The target was a putative neutral zinc metallopeptidase from Anaerococcus tetradius, possibly a single domain of that protein. Its site was a largely helical surface, with some adjoining loop, where hydrophobic side chains lay among charged and polar ones.

Target sequence: MQLLQRWRSDFTLAYVLAHEVGHHVQNQLGIIKQTSELRKKLSVTDYNRVSVAKELQADYFAGLFAYYLKEKGYLEAGDIEEAMNVASTIGDDRIQEMARRNVYVDSFTHGSSEQIKEAFELGFKYHDINHSMKFFDDL

The starting binder was a nanobody of 117 residues: QVQLQESGGGLVQPGGSLRLSCAASGFTSGILFMRWYRQAPGEEREFVAFISRGGKLKNYADSVKGRFTISRDNGKNTLYLQMNSLKPEDTAVYFCVANSLYSGDSWGQGTQVTVSS

The predicted pose of the binder on its target:
């Protein structure tokens, strides 16, 4: 119920789309292939850490896209703050709340709300590919 | 492009130890994982060990667990394989492998390890 309500807001939908565009960038960079090959080699727990890094990099790319949209005049400072608020509501702590009602939290880990917000902020700040690699440096 | 050069192979008695090194150069900033593979004569290449970019995630083939340790020097782009309690079945050419952005896997030329009495 609360997840569907959040997904109906304009900023929630825009964030989800930007995050998914981030995954398309990762695919073009070869990151999706590299991380998926690890599923066969790592324990579930270790692969979840790889998954969190991949997801946080996608959040970084969402911040990168927000930077360029703001630079082109499509976004205002208030929109960036709202996007960060949305980012903070979709962390693993939020997913764990939903899992108490439904155990469909499958293999996908996104990071904590604070990690997601930080990733978005870094993407907005640096807006380049090199700094996006930080999340794999932490592995 | 990433270039990889292994060193440290040689002849050692059973129960002995060797430390392999792999120096990475070129576009190393895109490397997510580094690995060791090995190939005995007439056999297919076999996975040995894996290390993540930050060095915190490691994995080993069952045949080498407890005997081999993978590590890397973040400041020098050098991958290591410490091989202890070596057995004749560890005899192989050992390859360093890195997966680089856009290029896929890069393989070194290999270094021979021979464990014999």
């Amino acid at each position: 119920m609360q997840l569907l309500q959040r997904w109906r807001s304009d900023f929630t939908l825009a964030y989800v789309l930007a995050h998914e565009v981030g995954h398309h960038v990762q695919n073009q960079l070869g990151i999706i292939k590299q991380t998926s090959e690890l599923r066969k080699k790592l324990s579930v727990t270790d692969y979840n850490r790889v998954s969190v890094a991949k997801e946080l990099q996608a959040d970084y790319f969402a911040g990168l896209f927000a930077y360029y949209l703001k630079e082109k005049g499509y976004l205002e400072a208030g929109d960036i703050e709202e996007a960060m608020n949305v980012a903070s509501t979709i962390g693993d702590d939020r997913i764990q709340e939903m899992a108490r009602r439904n155990v469909y939290v499958d293999s996908f880990t996104h990071g904590s709300s604070e990690q997601i917000k930080e990733a978005f902020e870094l993407g907005f700040k640096y807006h380049d590919i090199n700094h996006s690699m930080k999340f794999f440096d932490d592995l | 492009q990433v270039q990889l050069q292994e060193s440290g192979g040689g002849l050692v008695q059973p129960g002995g130890s060797l430390r392999l090194s792999c120096a990475a150069s070129g576009f190393t900033s895109g490397i997510l994982f580094m690995r060791w593979y090995r190939q005995a004569p007439g056999e297919e290449r076999e996975f040995v060990a894996f290390i993540s970019r930050g060095g915190k995630l490691k994995n080993y083939a069952d045949s080498v667990k407890g005997r081999f340790t993978i590590s890397r020097d973040n400041g020098k782009n050098t991958l290591y394989l410490q091989m202890n309690s070596l057995k004749p079945e560890d005899t192989a050419v050992y390859f360093c492998v890195a997966n680089s952005l856009y290029s896929g896997d890069s393989w070194g030329q290999g270094t021979q390890v021979t464990v014999s009495s």

Numbering runs sequentially along each chain, without an antibody scheme. Every structure and binding outcome described here came from computation, and none from experiment.

At the start, the nanobody's CDR1 laid Leu32 and Phe33 against a target patch comprising Ile31, Gln34, Leu38, Met133 and Phe136. CDR2 hydrogen-bonded to the backbone of the target's terminal Leu139, while its Arg53 formed a salt bridge with target Asp137. In CDR3, Leu101 and Tyr102 rested on target Leu29. All substitutions below were made in the binder, each round building on the best design so far.

The first round introduced histidine in place of Ser52 and methionine in place of Leu101, and the result was a decline in predicted binding. Ser52 had hydrogen-bonded to target Leu139, and Leu101 had touched target Leu29 and Ile31. The variant could not be placed reliably on the target, so neither substitution could be singled out, and both were dropped.

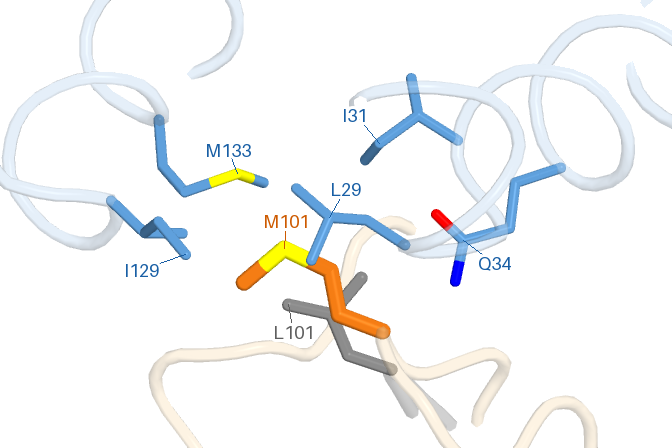
Methionine in place of Leu101 near target Leu29, Ile31 and Met133, with the old side chain gray, the new one orange and target residues blue. Each close-up shows one of several predicted models, with close polar atoms joined by dashes; the text counts only contacts that most of the models share.

A variant with lysine in place of Gly54 was next compared with the best design so far, and its predicted binding was far worse. This CDR2 glycine had shared a backbone hydrogen bond with target Leu139; with lysine, no dependable pose emerged. Glycine permits tight approaches and unusual backbone angles, either of which the loop may have needed.

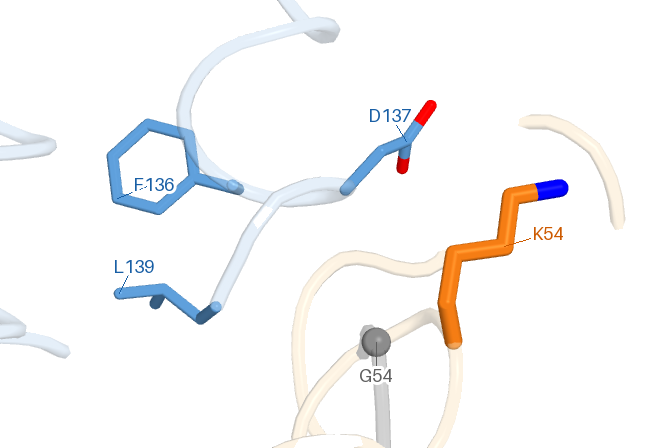
Lysine in place of Gly54, beside target Phe136, Asp137 and Leu139.

With tyrosine in place of Phe33 and isoleucine in place of Leu57, the binder's modelled hold was stronger, and both were carried forward. Tyr33 stayed on target Leu38 and Ile57 on target Asp46, though they gave up Gln34 and Leu139, respectively. Elsewhere, binder Ser100 gained a backbone hydrogen bond to target Gln34, while binder Arg35 came near the like-charged target Lys41. These mixed changes did not clearly explain the gain.

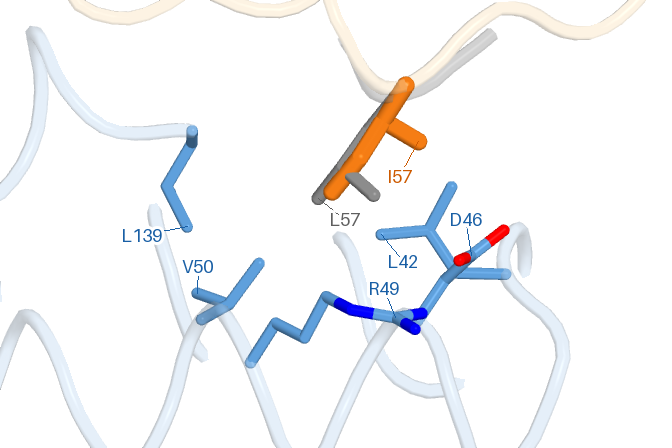
Isoleucine in place of Leu57, among target Leu42, Asp46, Arg49 and Leu139.

For serine in place of Ile31, glutamate in place of Gly54 and tryptophan in place of Tyr102, the prediction was far worse binding. The binder's Ile31 had made no lasting contact, whereas Tyr102 had packed and hydrogen-bonded against target Leu29. No trustworthy pose was found. Losing Gly54 was a plausible cause, given the lysine result, but was not isolated.

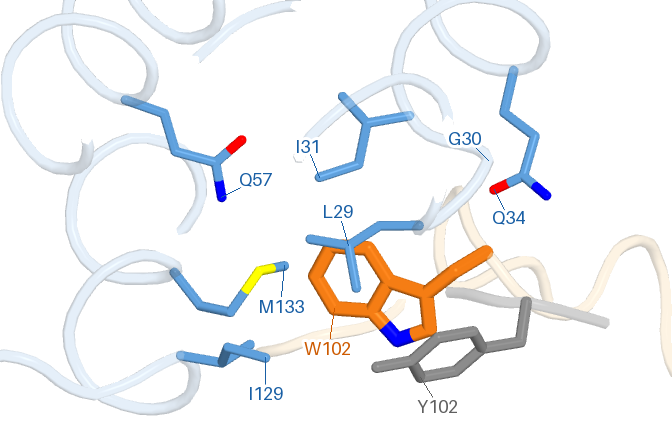
Tryptophan in place of Tyr102 near target Leu29, Gly30 and Ile31, with the variant laid onto the earlier design's pose.

Introducing methionine in place of Ser52 brought an improvement in predicted binding, and it was kept. The serine's hydrogen bond to target Leu139 disappeared, but methionine lay against both that residue and target Leu38, and binder Ile57 gained a backbone hydrogen bond to Leu139. A flexible, nonpolar side chain apparently suited the space between the two leucines.

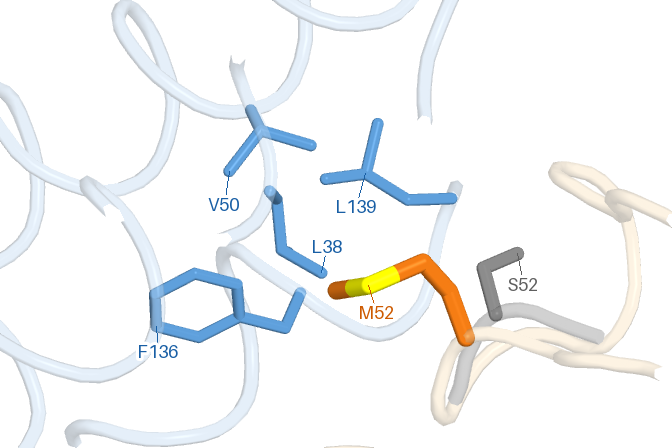
Methionine in place of Ser52, with target Leu38, Val50, Phe136 and Leu139.

The next variant carried isoleucine in place of Phe50, lysine in place of Arg53 and leucine in place of Tyr102. Its computed binding was judged equivalent, and it was not adopted. Ile50 touched target Lys41 instead of Leu38 and Leu42. Lys53 left target Met133 but preserved the salt bridge to Asp137, and Leu102 remained on target Leu29. Conserving the charge and much of the nonpolar character may have made the exchange tolerable.

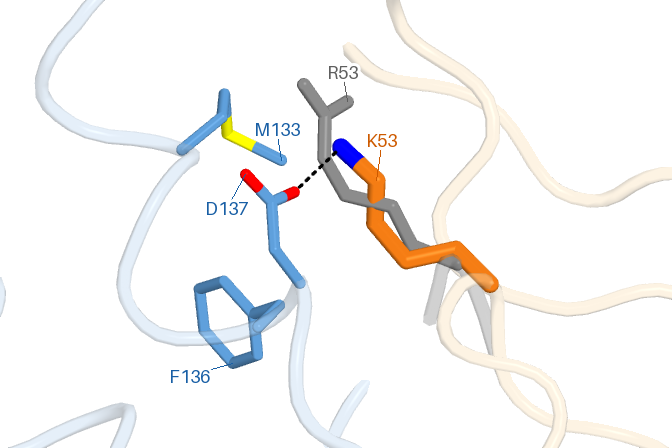
Lysine in place of Arg53, facing target Met133, Phe136 and Asp137.

With histidine in place of Tyr33 and isoleucine in place of Met52, the predicted hold was weaker, and both were discarded. The ring at position 33 shifted from target Gln34 to Leu38, while Ile52 kept target Leu139 but no longer reached Leu38. The shorter, branched isoleucine or the smaller, more polar histidine could each have fitted less well.

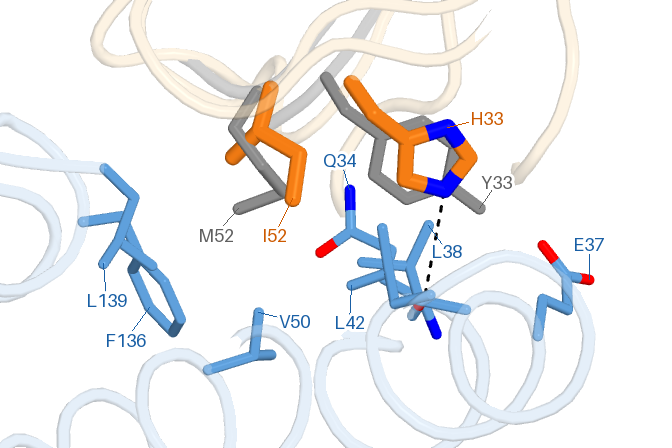
Isoleucine in place of Met52 and histidine in place of Tyr33, around target Gln34, Leu38 and Leu139.

Methionine in place of Gly54, together with phenylalanine in place of Ile57, drew a far worse prediction. Gly54 had only grazed the target, while Ile57 had nestled among target Leu42, Asp46, Arg49 and Leu139. The variant had no reliable pose. Added bulk at either position might have unseated CDR2.

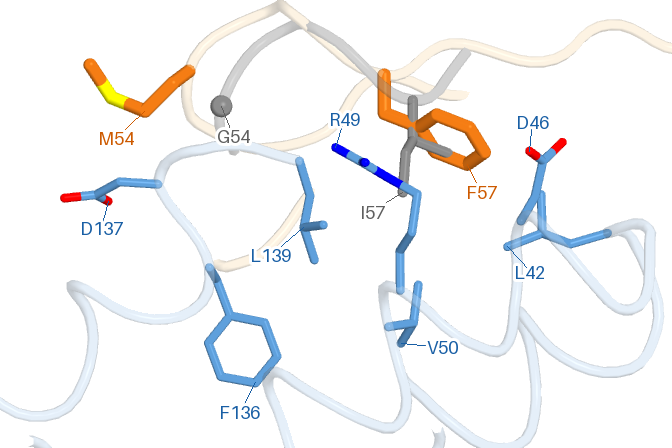
Phenylalanine in place of Ile57 and methionine in place of Gly54, near target Leu42, Asp46, Phe136 and Leu139.

Leucine in place of Gly30 and tryptophan in place of Leu101 improved predicted binding, and both entered the best design so far. The glycine had scarcely met target Met133; leucine packed against Met133 and Leu29, and its backbone hydrogen-bonded to target Gln34, as did that of binder Leu32. Trp101 retained Leu29 but lost target Ile31 and Met133. The contacts suggested that better seating of CDR1 mattered most, although neither substitution was tested alone.

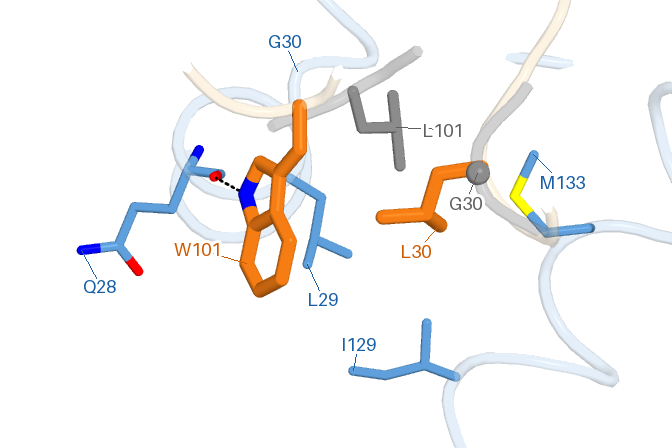
Tryptophan in place of Leu101 and leucine in place of Gly30, by target Leu29, Ile129 and Met133, with the old binder laid onto the new pose.

A variant with glutamate in place of Arg35, threonine in place of Lys58 and valine in place of Trp101 was then assessed. Its predicted binding was better, and all three were retained. Arg35 had held no stable contact, whereas Glu35 formed a salt bridge with target Lys41, making the charge reversal a likely contributor. Position 58 had no persistent partner before or after. Valine still touched target Leu29, so that contact did not require a large ring.

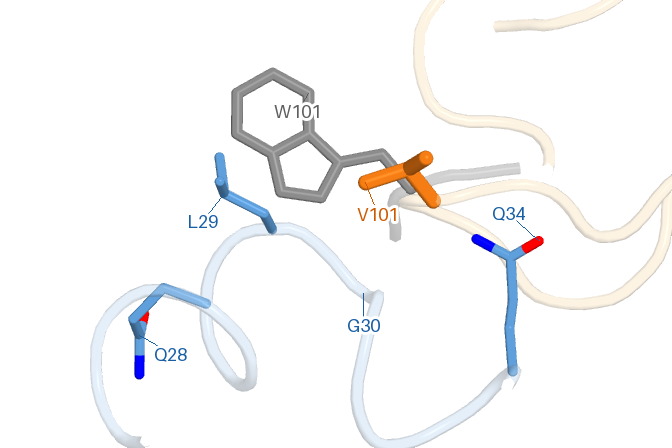
Valine in place of Trp101, next to target Gln28, Leu29 and Gly30.

With asparagine in place of Leu32, tyrosine in place of Glu35 and lysine in place of Asn99, the modelled hold was weaker, and the variant was set aside. Asn32 hydrogen-bonded to target Gln34 and touched Met133, but surrendered the leucine's packing on Ile31, Leu38 and Phe136. Tyr35 merely leaned on target Lys41, and binder Leu30 lost its earlier contacts. A new salt bridge from Lys99 to target Glu37 apparently could not offset these losses.

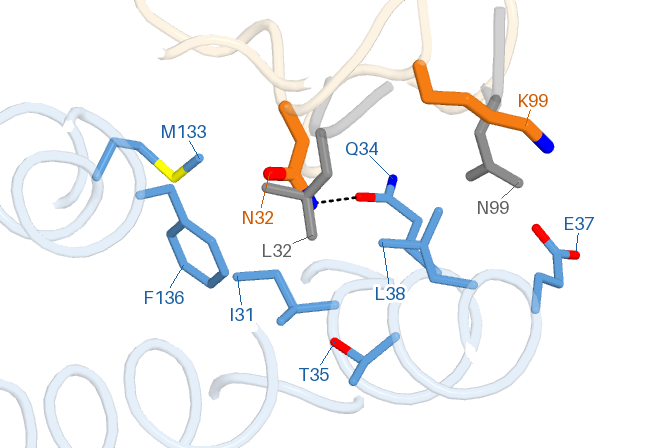
Asparagine in place of Leu32 and lysine in place of Asn99, with target Ile31, Gln34, Glu37, Leu38 and Phe136.

For valine in place of Gly54, the predicted verdict was worse, and glycine stayed. Valine pressed on target Asp137, where glycine had just brushed Phe136, Asp137 and Leu139. Since even this modest, uncharged side chain was unfavorable on its own, the position seemed to need glycine's small size or backbone freedom.

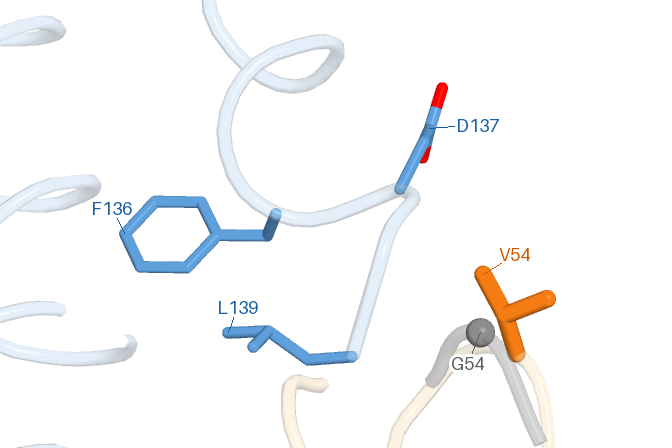
Valine in place of Gly54, alongside target Phe136, Asp137 and Leu139.

Restoring phenylalanine in place of Tyr33 produced no real shift in predicted binding, so tyrosine remained. Both rings lay against target Gln34, Leu38 and Lys41. In this setting the hydroxyl appeared dispensable, with the ring supplying the useful surface.

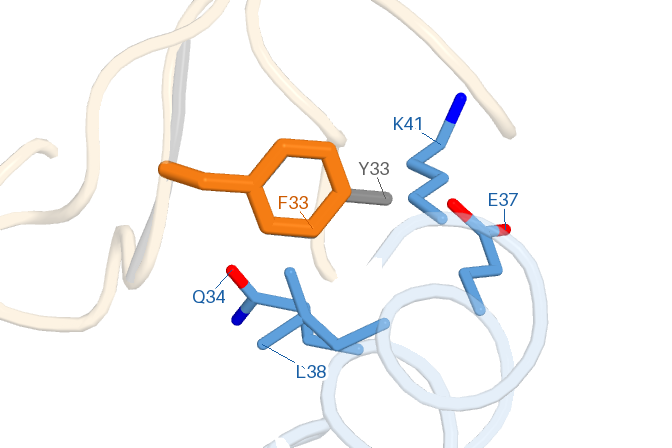
Phenylalanine in place of Tyr33, against target Gln34, Glu37, Leu38 and Lys41.

The variant with leucine in place of Ser29 and phenylalanine in place of Asn99 was computed to bind about as well as the best design so far, and was not taken up. Binder Leu29 packed on target Asn130 and Met133, where serine had barely reached Met133. Phe99 added target Gly30 and Lys33 to the existing Gln34 contact. Covering this mostly polar surface with nonpolar groups may have offered little net benefit.

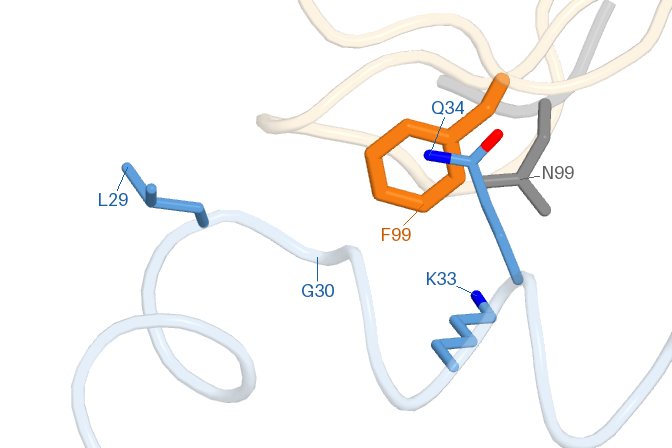
Phenylalanine in place of Asn99, near target Gly30, Lys33 and Gln34.

With tryptophan in place of Gly54 and aspartate in place of Ile57, the expected hold was weaker, and neither was kept. Trp54 reached target Val50, Phe136 and Leu139. Asp57 traded isoleucine's packing for a salt bridge to target Arg49, but sat near the negative Asp46. Meanwhile, binder Met52 lost its packing on Leu139 and binder Lys56 its backbone bond to it, suggesting that the new contacts came at the expense of the loop's fit.

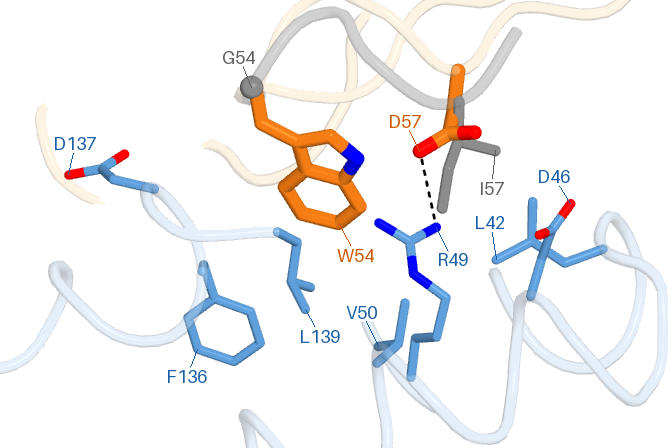
Tryptophan in place of Gly54 and aspartate in place of Ile57, among target Asp46, Arg49, Val50, Phe136 and Leu139.

Phenylalanine in place of Leu30 and aspartate in place of Asn59 were predicted to make no difference together, and were left out. Phe30 kept the leucine's contacts and added target Ile129, while Asp59 lost the asparagine's hydrogen bond to the backbone of target Lys41. A gain and a loss may have cancelled, or both may have been minor.

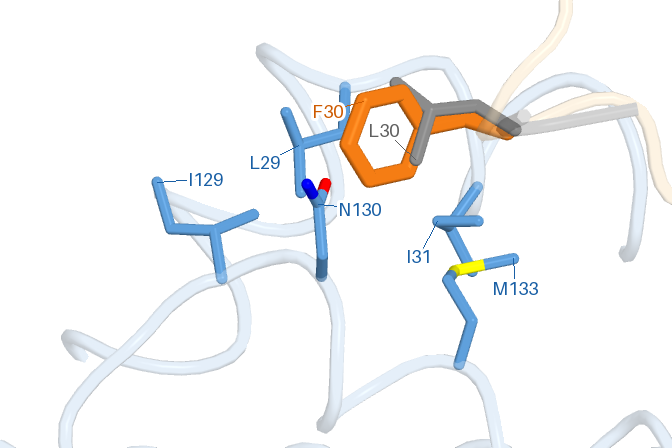
Phenylalanine in place of Leu30, with target Leu29, Ile129 and Met133.

Introducing asparagine in place of Ser29 and alanine in place of Met52 left predicted binding about level, and the best design so far stood. Asn29 hydrogen-bonded to target Asn130. Ala52 kept target Leu139 but lost Leu38, while binder Lys56 gained a salt bridge to target Asp138. The polar gains may have compensated, but reaching Leu38 from position 52 was evidently not essential.

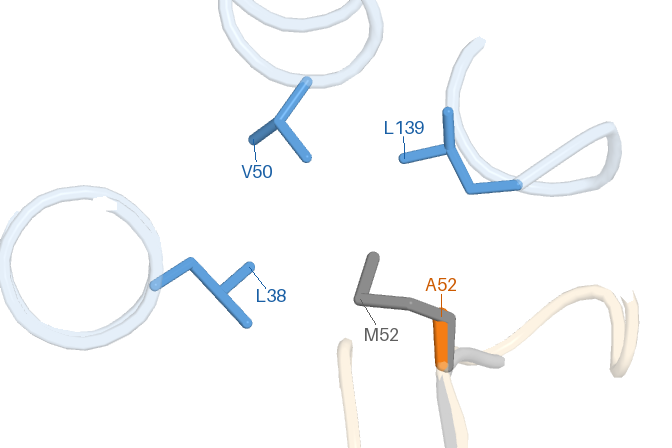
Alanine in place of Met52, near target Leu38, Val50 and Leu139.

A variant with tyrosine in place of Ser29 and proline in place of Arg53 was compared in turn, and its predicted binding was far worse. Tyr29 touched target Asn130, but proline forfeited the salt bridge to target Asp137 and the packing on Met133 and Phe136. Binder Leu30 also lost its grip on target Leu29, Gln34 and Met133. Proline's rigidity and lack of charge were plausible causes, though the bulky tyrosine could also have displaced CDR1.

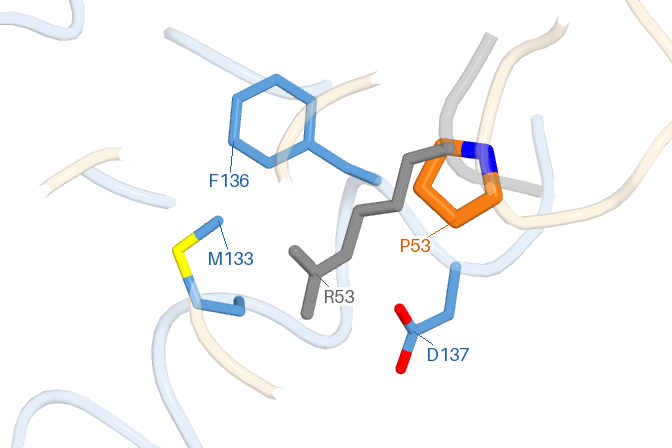
Proline in place of Arg53, opposite target Met133, Phe136 and Asp137.

The best design overall came from the tenth round. It carried Leu30, Tyr33, Glu35, Met52, Ile57, Thr58 and Val101, had a confidently modelled interface, and was predicted to bind far better than the starting nanobody.

Final sequence: QVQLQESGGGLVQPGGSLRLSCAASGFTSLILYMEWYRQAPGEEREFVAFIMRGGKITNYADSVKGRFTISRDNGKNTLYLQMNSLKPEDTAVYFCVANSVYSGDSWGQGTQVTVSS

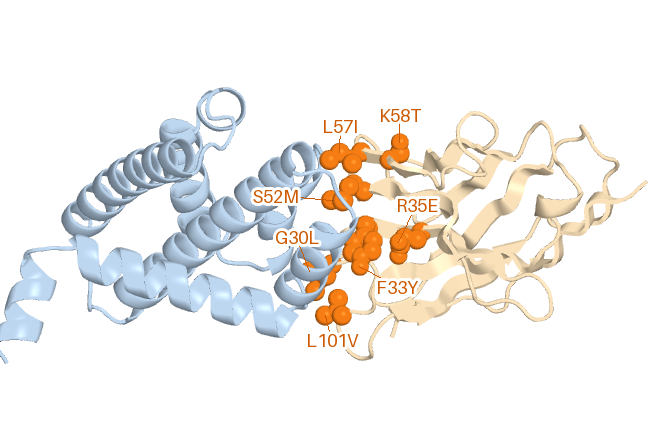
The whole final complex, with the target pale blue, the binder pale orange and the side chains that differ from the start as orange spheres.

For this target, the predictions favored hydrophobic side chains at binder positions 30 and 32, covering target Leu29, Ile31, Leu38, Met133 and Phe136 while their backbone bonded to Gln34. They favored tyrosine or phenylalanine at 33, methionine at 52 against target Leu38 and Leu139, and isoleucine at 57, with valine sufficient at 101. Charges were best matched to the target's own: an acid at 35 for Lys41, and arginine or lysine at 53 for Asp137.

Above all, the predictions favored keeping glycine at 54, in the loop that held the backbone of target Leu139, since every variant that replaced it fared worse. Results from combined substitutions also argued, less directly, against a polar residue at 32, proline at 53, and an acid or large ring at 57. Extra contacts from positions 29 and 99 brought no predicted advantage in the combinations tried.